A nanobody against the Clp protease adapter ClpS

The surface this nanobody covers is mostly helical, a strip of leucines among charged and polar side chains, with a little loop and strand alongside. It belongs to the ATP-dependent Clp protease adapter protein ClpS from Candidatus Pelagibacterales. All structures and binding effects here are computed predictions, and none is an experimental measurement.

Target sequence, possibly one domain of the protein: MNNSFRFETNFNNPILYEVIFLNDQVTTIEFIIRVLKHIFNKEHKHALKLTRKIHEEGYGVVGSYIYEIAGQKELETSLMARDENFPLRVVIKIK

Starting nanobody (VHH): DVQLVESGGGLVQPGGSLRLSCAASESISSFPYMAWYRQGPGEQRELVAVINSLGIALYADSVKGRFTISRDNAKNMVYLLMSNLRPEDTAVYYCNRGRNAPWGQGTQVTVSS

Modelled complex:
């Protein structure tokens, strides 16, 4: 049984990383909703709830992904934000 | 104030390779990303490659598979390895931490037979 050929099984739970938006005084609600819908594939109502949470609590987890995907989504978000002159901060932490 | 100095440009034949370097005066680890841009004659500056602090990179379609961006946080360096160069890659190349941040002098890359 354990004499298999060094192939890793994919039955272990992958390590997930949370993507977190930090609130600020410049980034608009409209921009956050647009990012949540287009980059994070959130339904409109869910994007509204997440946006309210970020505003009210100062931060919000917007998704959890494996390392490369979490990093890619953070990078896409940061590019979009800086291109529109928003200081939105996006952090990633292990779940 | 972060100062960025690009180097490594030059004249190269089509199909050739160059490695561009970007030296930062301060730690680059605090920026969400570092990027390479280029501007050809009479053109607007365009994003070529970008890398975040996790080492995840994205590329313009025109350079994907030919260019590789990398970073060395300990040395405050960002690199662009350019392979299989084409005349269309001729441009001044700039590194930056975002389109709206101050620009350096850039480094000229000329691909000509």
């Amino acid at each position: 049984m354990n004499n298999s050929f060094r192939f890793e099984t994919n039955f272990n739970n992958p390590i997930l990383y949370e993507v977190i938006f930090l609130n600020d005084q410049v980034t608009t609600i409209e921009f956050i909703i647009r990012v949540l819908k287009h980059i994070f594939n959130k339904e409109h109502k869910h994007a509204l709830k997440l946006t309210r949470k970020i505003h009210e609590e100062g931060y919000g987890v917007v998704g959890s992904y494996i390392y490369e995907i979490a990093g890619q989504k953070e990078l896409e978000t940061s590019l979009m934000a800086r291109d529109e002159n928003f200081p939105l901060r996006v952090v990633i932490k292990i779940k | 104030d972060v100062q960025l100095v690009e180097s490594g440009g030059g004249l190269v034949q089509p199909g050739g390779s160059l490695r561009l370097s970007c030296a930062a005066s301060e730690s680059i680890s605090s920026f969400p990303y570092m990027a390479w841009y280029r501007q050809g004659p009479g053109e607007q500056r365009e994003l070529v490659a970008v890398i975040n602090s996790l080492g995840i990179a994205l590329y313009a379609d025109s350079v994907k598979g030919r260019f590789t961006i990398s970073r060395d946080n300990a040395k405050n360096m960002v690199y662009l390895l350019m392979s299989n160069l084409r005349p269309e890659d001729t441009a001044v190349y700039y590194c930056n931490r975002g389109r709206n941040a101050p620009w350096g002098q850039g480094t000229q890359v000329t691909v000509s037979s």

Numbering is sequential along each chain and follows no antibody scheme. At the start, the binder's CDR2 lies along the target from Y67 to L79, CDR1 covers L75 to R82, and CDR3 reaches the stretch from R82 to N85. Each variant is made from, and compared with, the best design so far, called the parent.

1. Predicted affinity after N52→M in CDR2 turns out much lower. The asparagine hydrogen-bonds to the target's E74 and the backbone of G71 while resting against L75. With methionine, the binder cannot be placed reliably, plausibly because this longer side chain has no hydrogen bond to donate. The starting design remains the parent.

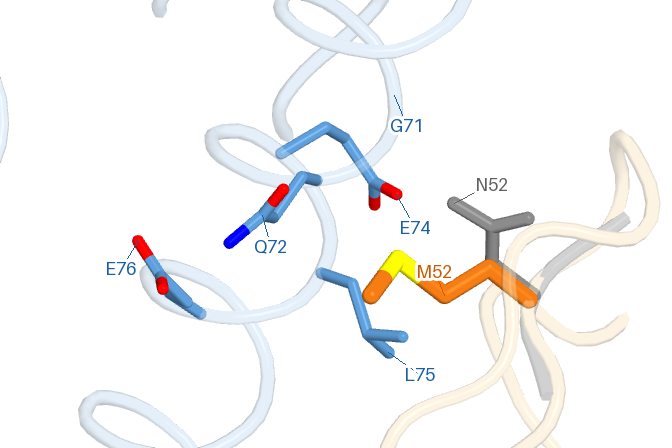
N52→M laid onto the parent's pose near target G71, E74 and L75, with the old side chain gray, the new one orange and target residues blue. These views use one predicted model apiece and draw its polar contacts as dashes; a bond that most other predictions lack is treated as absent in the text.

2. According to the prediction, N100→D in CDR3 makes the binder far worse at holding the target. N100 hydrogen-bonds to the backbone of target R82 and to N85, against which it also packs. The variant has no dependable binding mode. Aspartate is nearly the same shape but is charged and cannot donate to a backbone carbonyl, so the amide chemistry seems to matter.

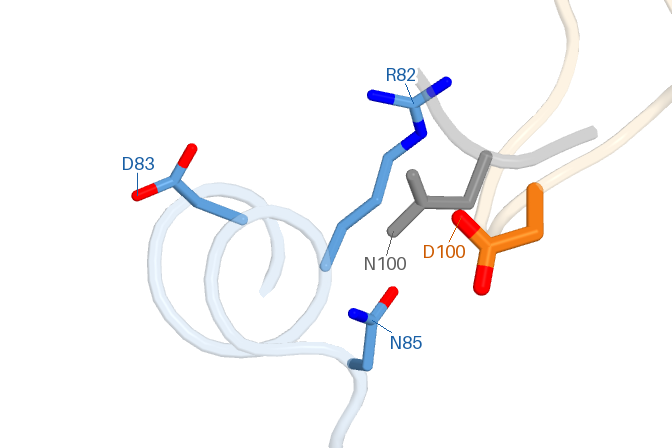
N100→D beside target R82, D83 and N85.

3. With N52→Y, the binder is expected to be much looser than the parent. A bulky ring replaces the small amide that links CDR2 to target G71 and E74, and no convincing complex emerges. Tyrosine can donate a hydrogen bond, but its hydroxyl probably lies too far out to reach the same partners.

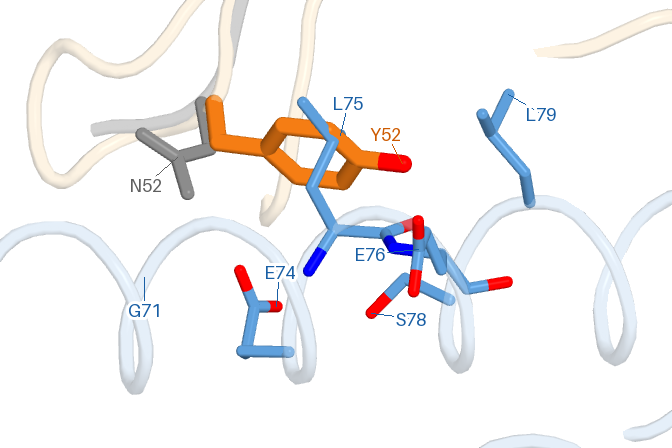
N52→Y laid onto the parent's pose, with target G71, E74, L75 and S78.

4. The CDR2 substitution V50→T underperforms the parent by a wide computed margin. Valine sits against target L75 and L79, whereas the threonine variant's position is uncertain. The change amounts to a hydroxyl in place of a methyl, which suggests that a polar group is costly against these leucines.

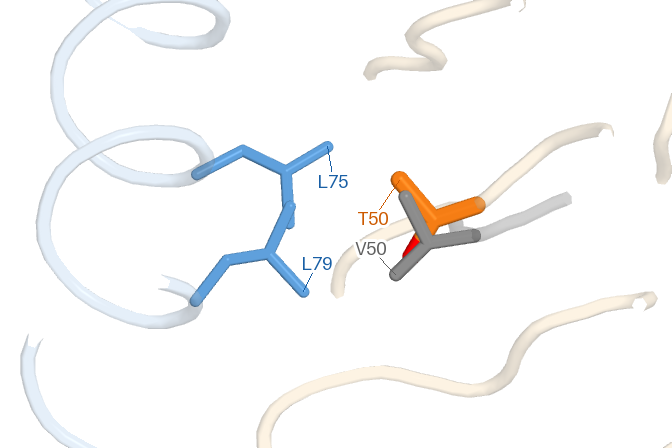
V50→T facing target L75 and L79.

5. Modelled affinity following R99→K in CDR3 comes out higher. Arginine only grazes target D83, while lysine settles against it. Both are positive, so the gain may come from how the shorter, flexible side chain fits beside the aspartate, although no salt bridge is seen. This variant becomes the parent.

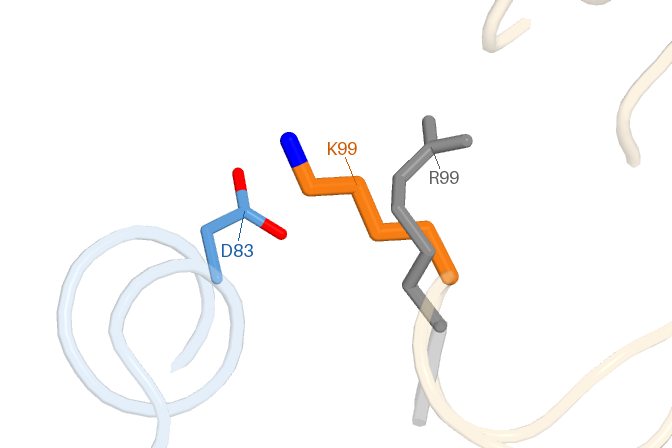
R99→K next to target D83.

6. Together, K99→R and N100→S are predicted to leave the binder with a far poorer hold. In the parent, K99 leans on target D83 and N100 bonds to the R82 backbone and N85; the variant finds no clear placement. Restoring arginine undoes the previous gain, and serine may be too short to stand in for asparagine, but their shares of the loss are not separated.

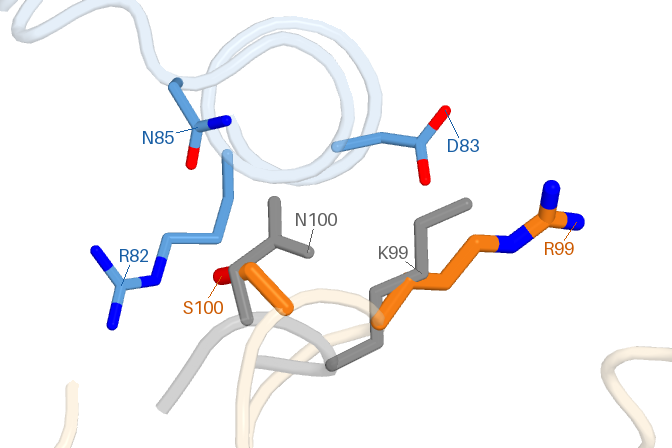
K99→R and N100→S with target R82, D83 and N85.

7. Pairing Y33→L in CDR1 with N52→L gives a binder modelled as much looser than the parent. The tyrosine spreads over target L75, S78, L79 and R82, and the asparagine bonds to G71 and E74. Leucine offers neither a broad ring nor a polar tip, so either substitution could explain why the binding mode is left unresolved.

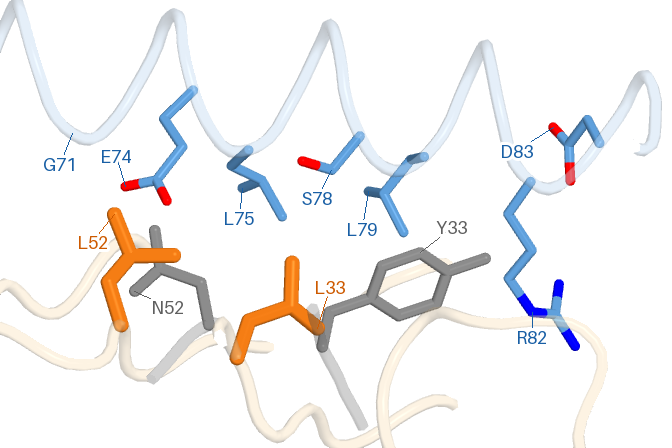
Y33→L and N52→L along target G71, E74, L75, S78, L79 and R82.

8. The combination of Y33→E and N100→Y falls far short of the parent in the prediction. E33 trades the ring's packing for a salt bridge with target R82, but also lies near the like-charged E74. Y100 packs against target N85 and bonds to the backbone of N85 and F86 instead of R82. Elsewhere, the binder's G55 backbone bonds to target N3, L58 meets target E76, and K99 exchanges packing for a salt bridge with target D83. These additions apparently cannot offset the lost contacts and the repulsion, though neither substitution can be blamed alone.

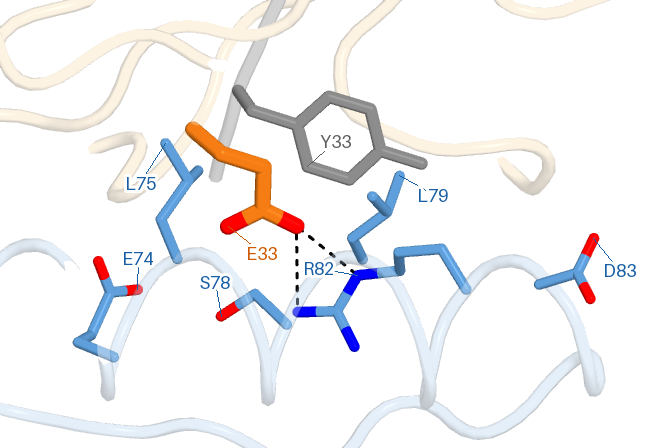
Y33→E among target E74, L75, S78, L79 and R82.

9. Computed affinity after L58→Y in CDR2 and N100→G in CDR3 is much lower. The parent's L58 lies against target Q72 and L75, and N100 holds the R82 backbone and N85. The variant's geometry is too uncertain to read. Tyrosine might crowd the helix, while glycine removes the amide and may loosen the loop, so both could contribute.

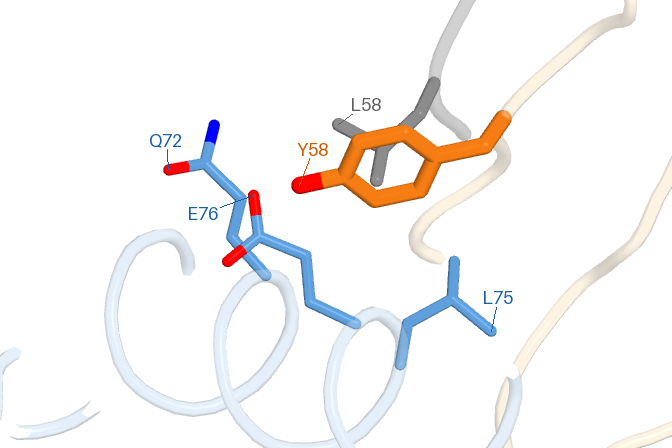
L58→Y near target Q72, L75 and E76.

10. According to the prediction, P32→V with Y33→F, both in CDR1, makes the binder better at holding the target. Valine, like proline, only brushes target E74, S78 and R82, and phenylalanine keeps the ring's contacts with L75, S78, L79 and R82. Binder N100 gains a hydrogen bond to the backbone of target D83, while the L54 backbone loses its bond to target Y67. Removing the proline or the hydroxyl may let the binder seat a little differently. Neither is tested alone, and both pass into the new parent.

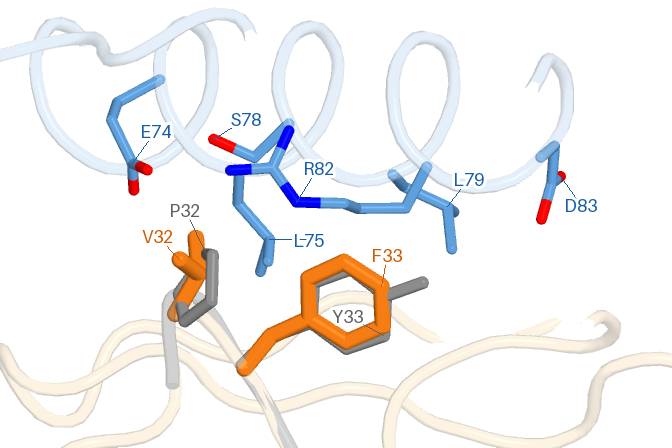
P32→V and Y33→F against target E74, L75, S78, L79 and R82.

11. With V32→Q and N100→T, binding is expected to be far looser than the parent's. Q32 forms new hydrogen bonds to target E74 and the V90 backbone, and binder L54 recovers its backbone bond to Y67. T100, however, makes no lasting contact where asparagine engaged target R82, D83 and N85. Binder K99 also leaves D83, and N52 loses its bond to G71. The release of CDR3 probably outweighs the gains, although glutamine may share responsibility.

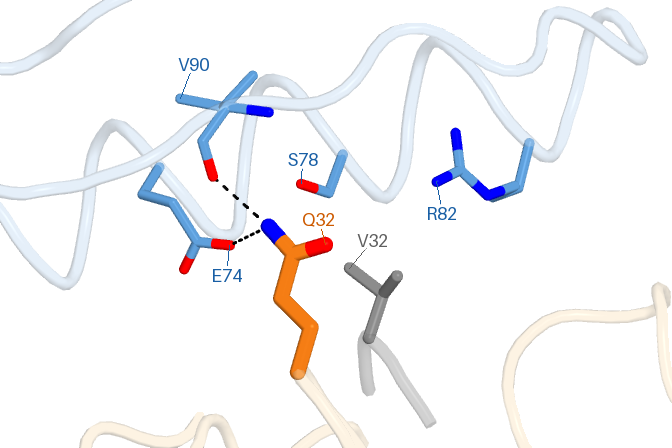
V32→Q with target E74, S78, R82 and V90.

12. The CDR2 substitution A57→V trails the parent badly in the calculation. Either side chain scarcely reaches target L75, so direct contact does not explain the loss. The changes are in the neighbours: N52 loses its bond to the target's G71 backbone, and I56 comes away from E68. A beta-branched residue here may distort the loop.

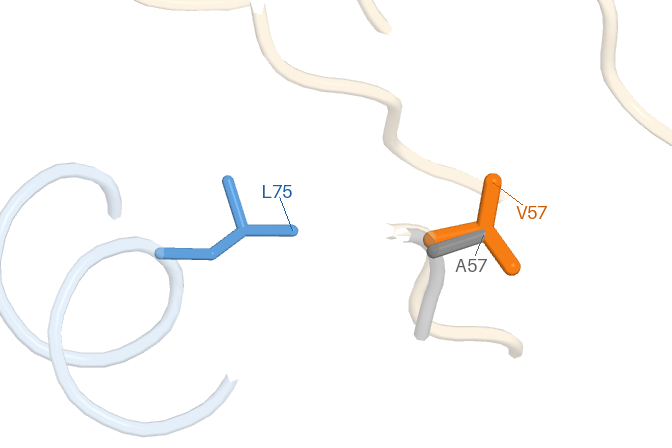
A57→V and target L75.

13. Predicted affinity following F33→I turns out much lower. Isoleucine still contacts target L79 and R82 but gives up L75 and S78. Being hydrophobic is apparently insufficient here, since the flat ring spans successive turns of the helix more fully than the branched side chain does.

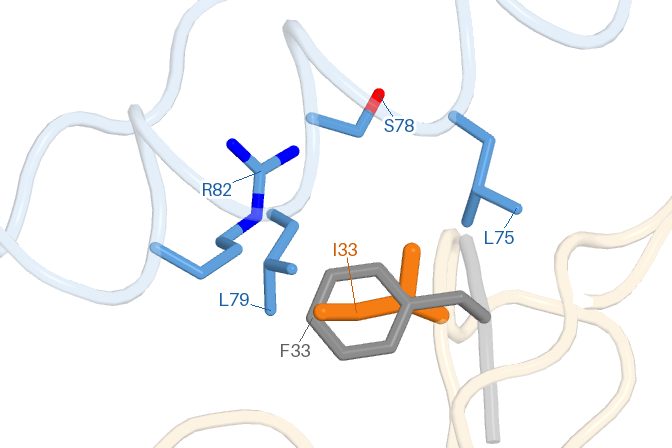
F33→I over target L75, S78, L79 and R82.

14. In the model, F33→H greatly weakens the binder's grip. Histidine hydrogen-bonds to target E74 but loses phenylalanine's packing along the helix. Binder L54 gains a backbone bond to target Y67 and contact with I92, while K99 leaves target D83 and N100 loses the R82 and D83 backbone. The smaller, polar ring seems to shift the binder toward its CDR2 side at the expense of CDR3.

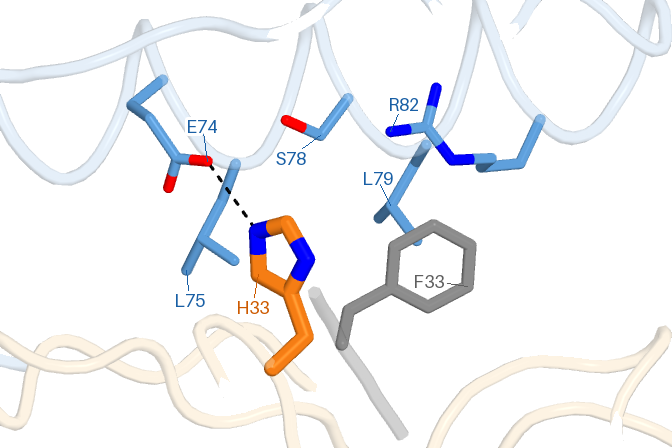
F33→H beside target E74, L75, S78, L79 and R82.

15. With L54→I in CDR2, the binder is predicted to be about on par with the parent. Both isomers rest against target Y67, suggesting that this edge of the interface accepts either branching pattern. With no clear gain, the parent keeps L54.

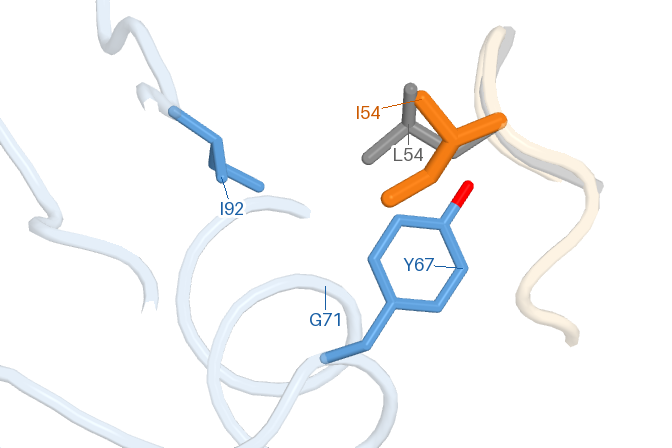
L54→I near target Y67, G71 and I92.

16. The substitution F33→Q heavily underperforms the parent in computed binding. The ring that covers target L75, S78, L79 and R82 gives way to a flexible amide, and no trustworthy complex results. Glutamine presumably offers the leucines too little nonpolar surface.

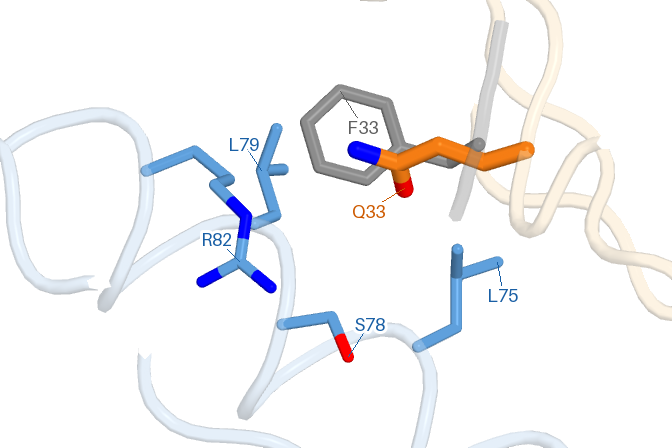
F33→Q facing target L75, S78, L79 and R82.

17. Modelled affinity after I56→L in CDR2 and K99→Y in CDR3 comes out far lower. In the parent, I56 fits against target E68, G71 and Q72, and K99 against D83; the variant cannot be docked with confidence. Leucine may fit less well over the glycine, and tyrosine removes a positive charge near the aspartate, but the effects cannot be told apart.

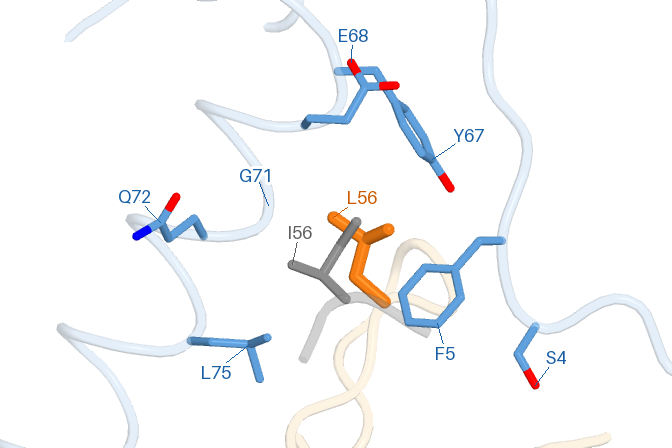
I56→L among target Y67, E68, G71, Q72 and L75.

18. The prediction has V50→M making the binder much worse at holding the target. Valine in this parent packs against target L75, and methionine reaches L79 as well. Yet binder N52 loses its bond to the G71 backbone, and N100 no longer packs against N85. The longer side chain may act as a wedge, gaining contact locally while disturbing it on either side.

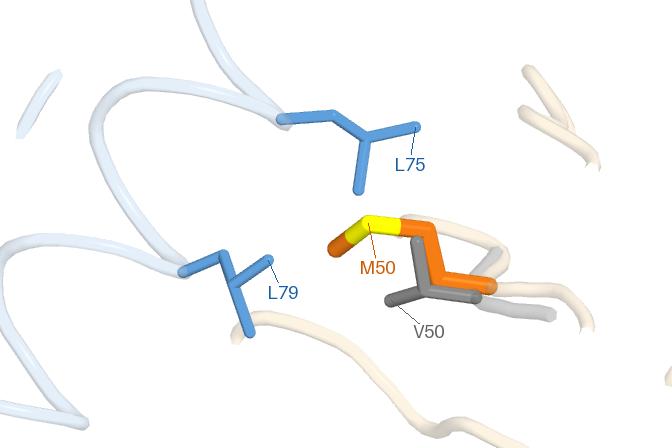
V50→M against target L75 and L79.

19. With V32→W, the binder is expected to be far looser than the parent. Valine merely skims the target, whereas tryptophan lies against R82 and R89, and binder N100 loses its packing on target N85. The indole may disturb the seating of CDR3, though these contact changes hardly account for so large a drop. The parent keeps V32.

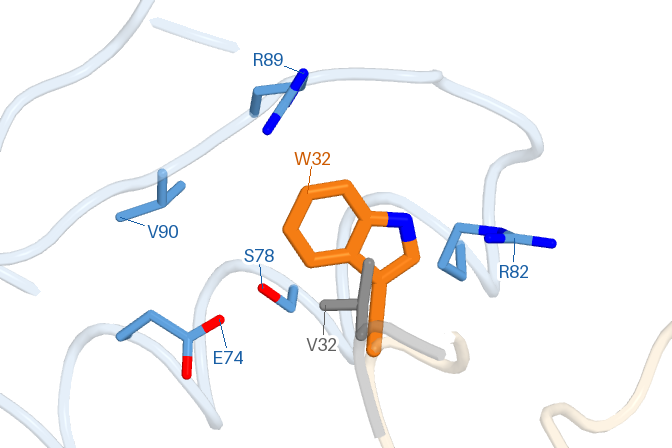
V32→W with target E74, S78, R82, R89 and V90.

The best design overall is variant 10, which carries P32→V, Y33→F and R99→K. It is predicted to bind far better than the starting nanobody, and its interface is modelled with confidence.

Final sequence: DVQLVESGGGLVQPGGSLRLSCAASESISSFVFMAWYRQGPGEQRELVAVINSLGIALYADSVKGRFTISRDNAKNMVYLLMSNLRPEDTAVYYCNRGKNAPWGQGTQVTVSS

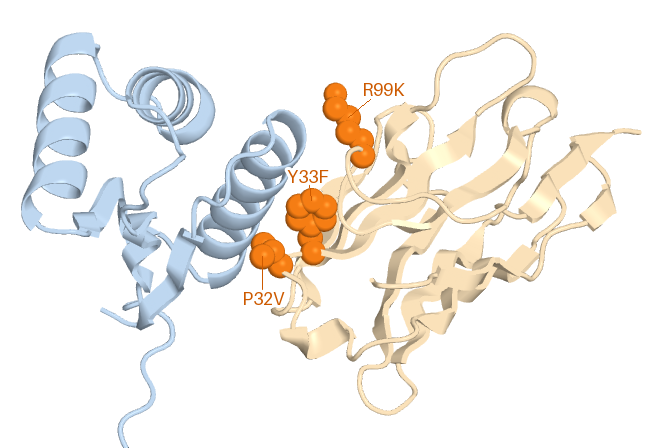
The whole final complex, with the target pale blue, the binder pale orange and the side chains changed by P32→V, Y33→F and R99→K as orange spheres.

What the predictions favor against this face of ClpS is a closely fitted hydrophobic centre with an asparagine on either side. At the centre, binder position 33 is best served by a broad, largely nonpolar aromatic ring, phenylalanine in the best design, lying across target L75, S78, L79 and R82. Binder V50 and L58 add cover on L75, and framework L47 meets L79. Position 50 appears to need a side chain that is both compact and nonpolar.

On one flank, binder N52 bonds to target E74 and the G71 backbone, supported by I56 against E68, G71 and Q72, and by leucine or isoleucine at 54 against Y67. On the other, binder N100 bonds to target N85 and the backbone of R82 and D83, with lysine preferred to arginine at 99.

The predictions argue against replacing either asparagine, putting an aliphatic or more polar residue at 33, or adding bulk at 32, 50 or 57. They also discourage pursuing new contacts for their own sake, because an added salt bridge, hydrogen bond or patch of packing often comes with lost contacts elsewhere and weaker modelled binding.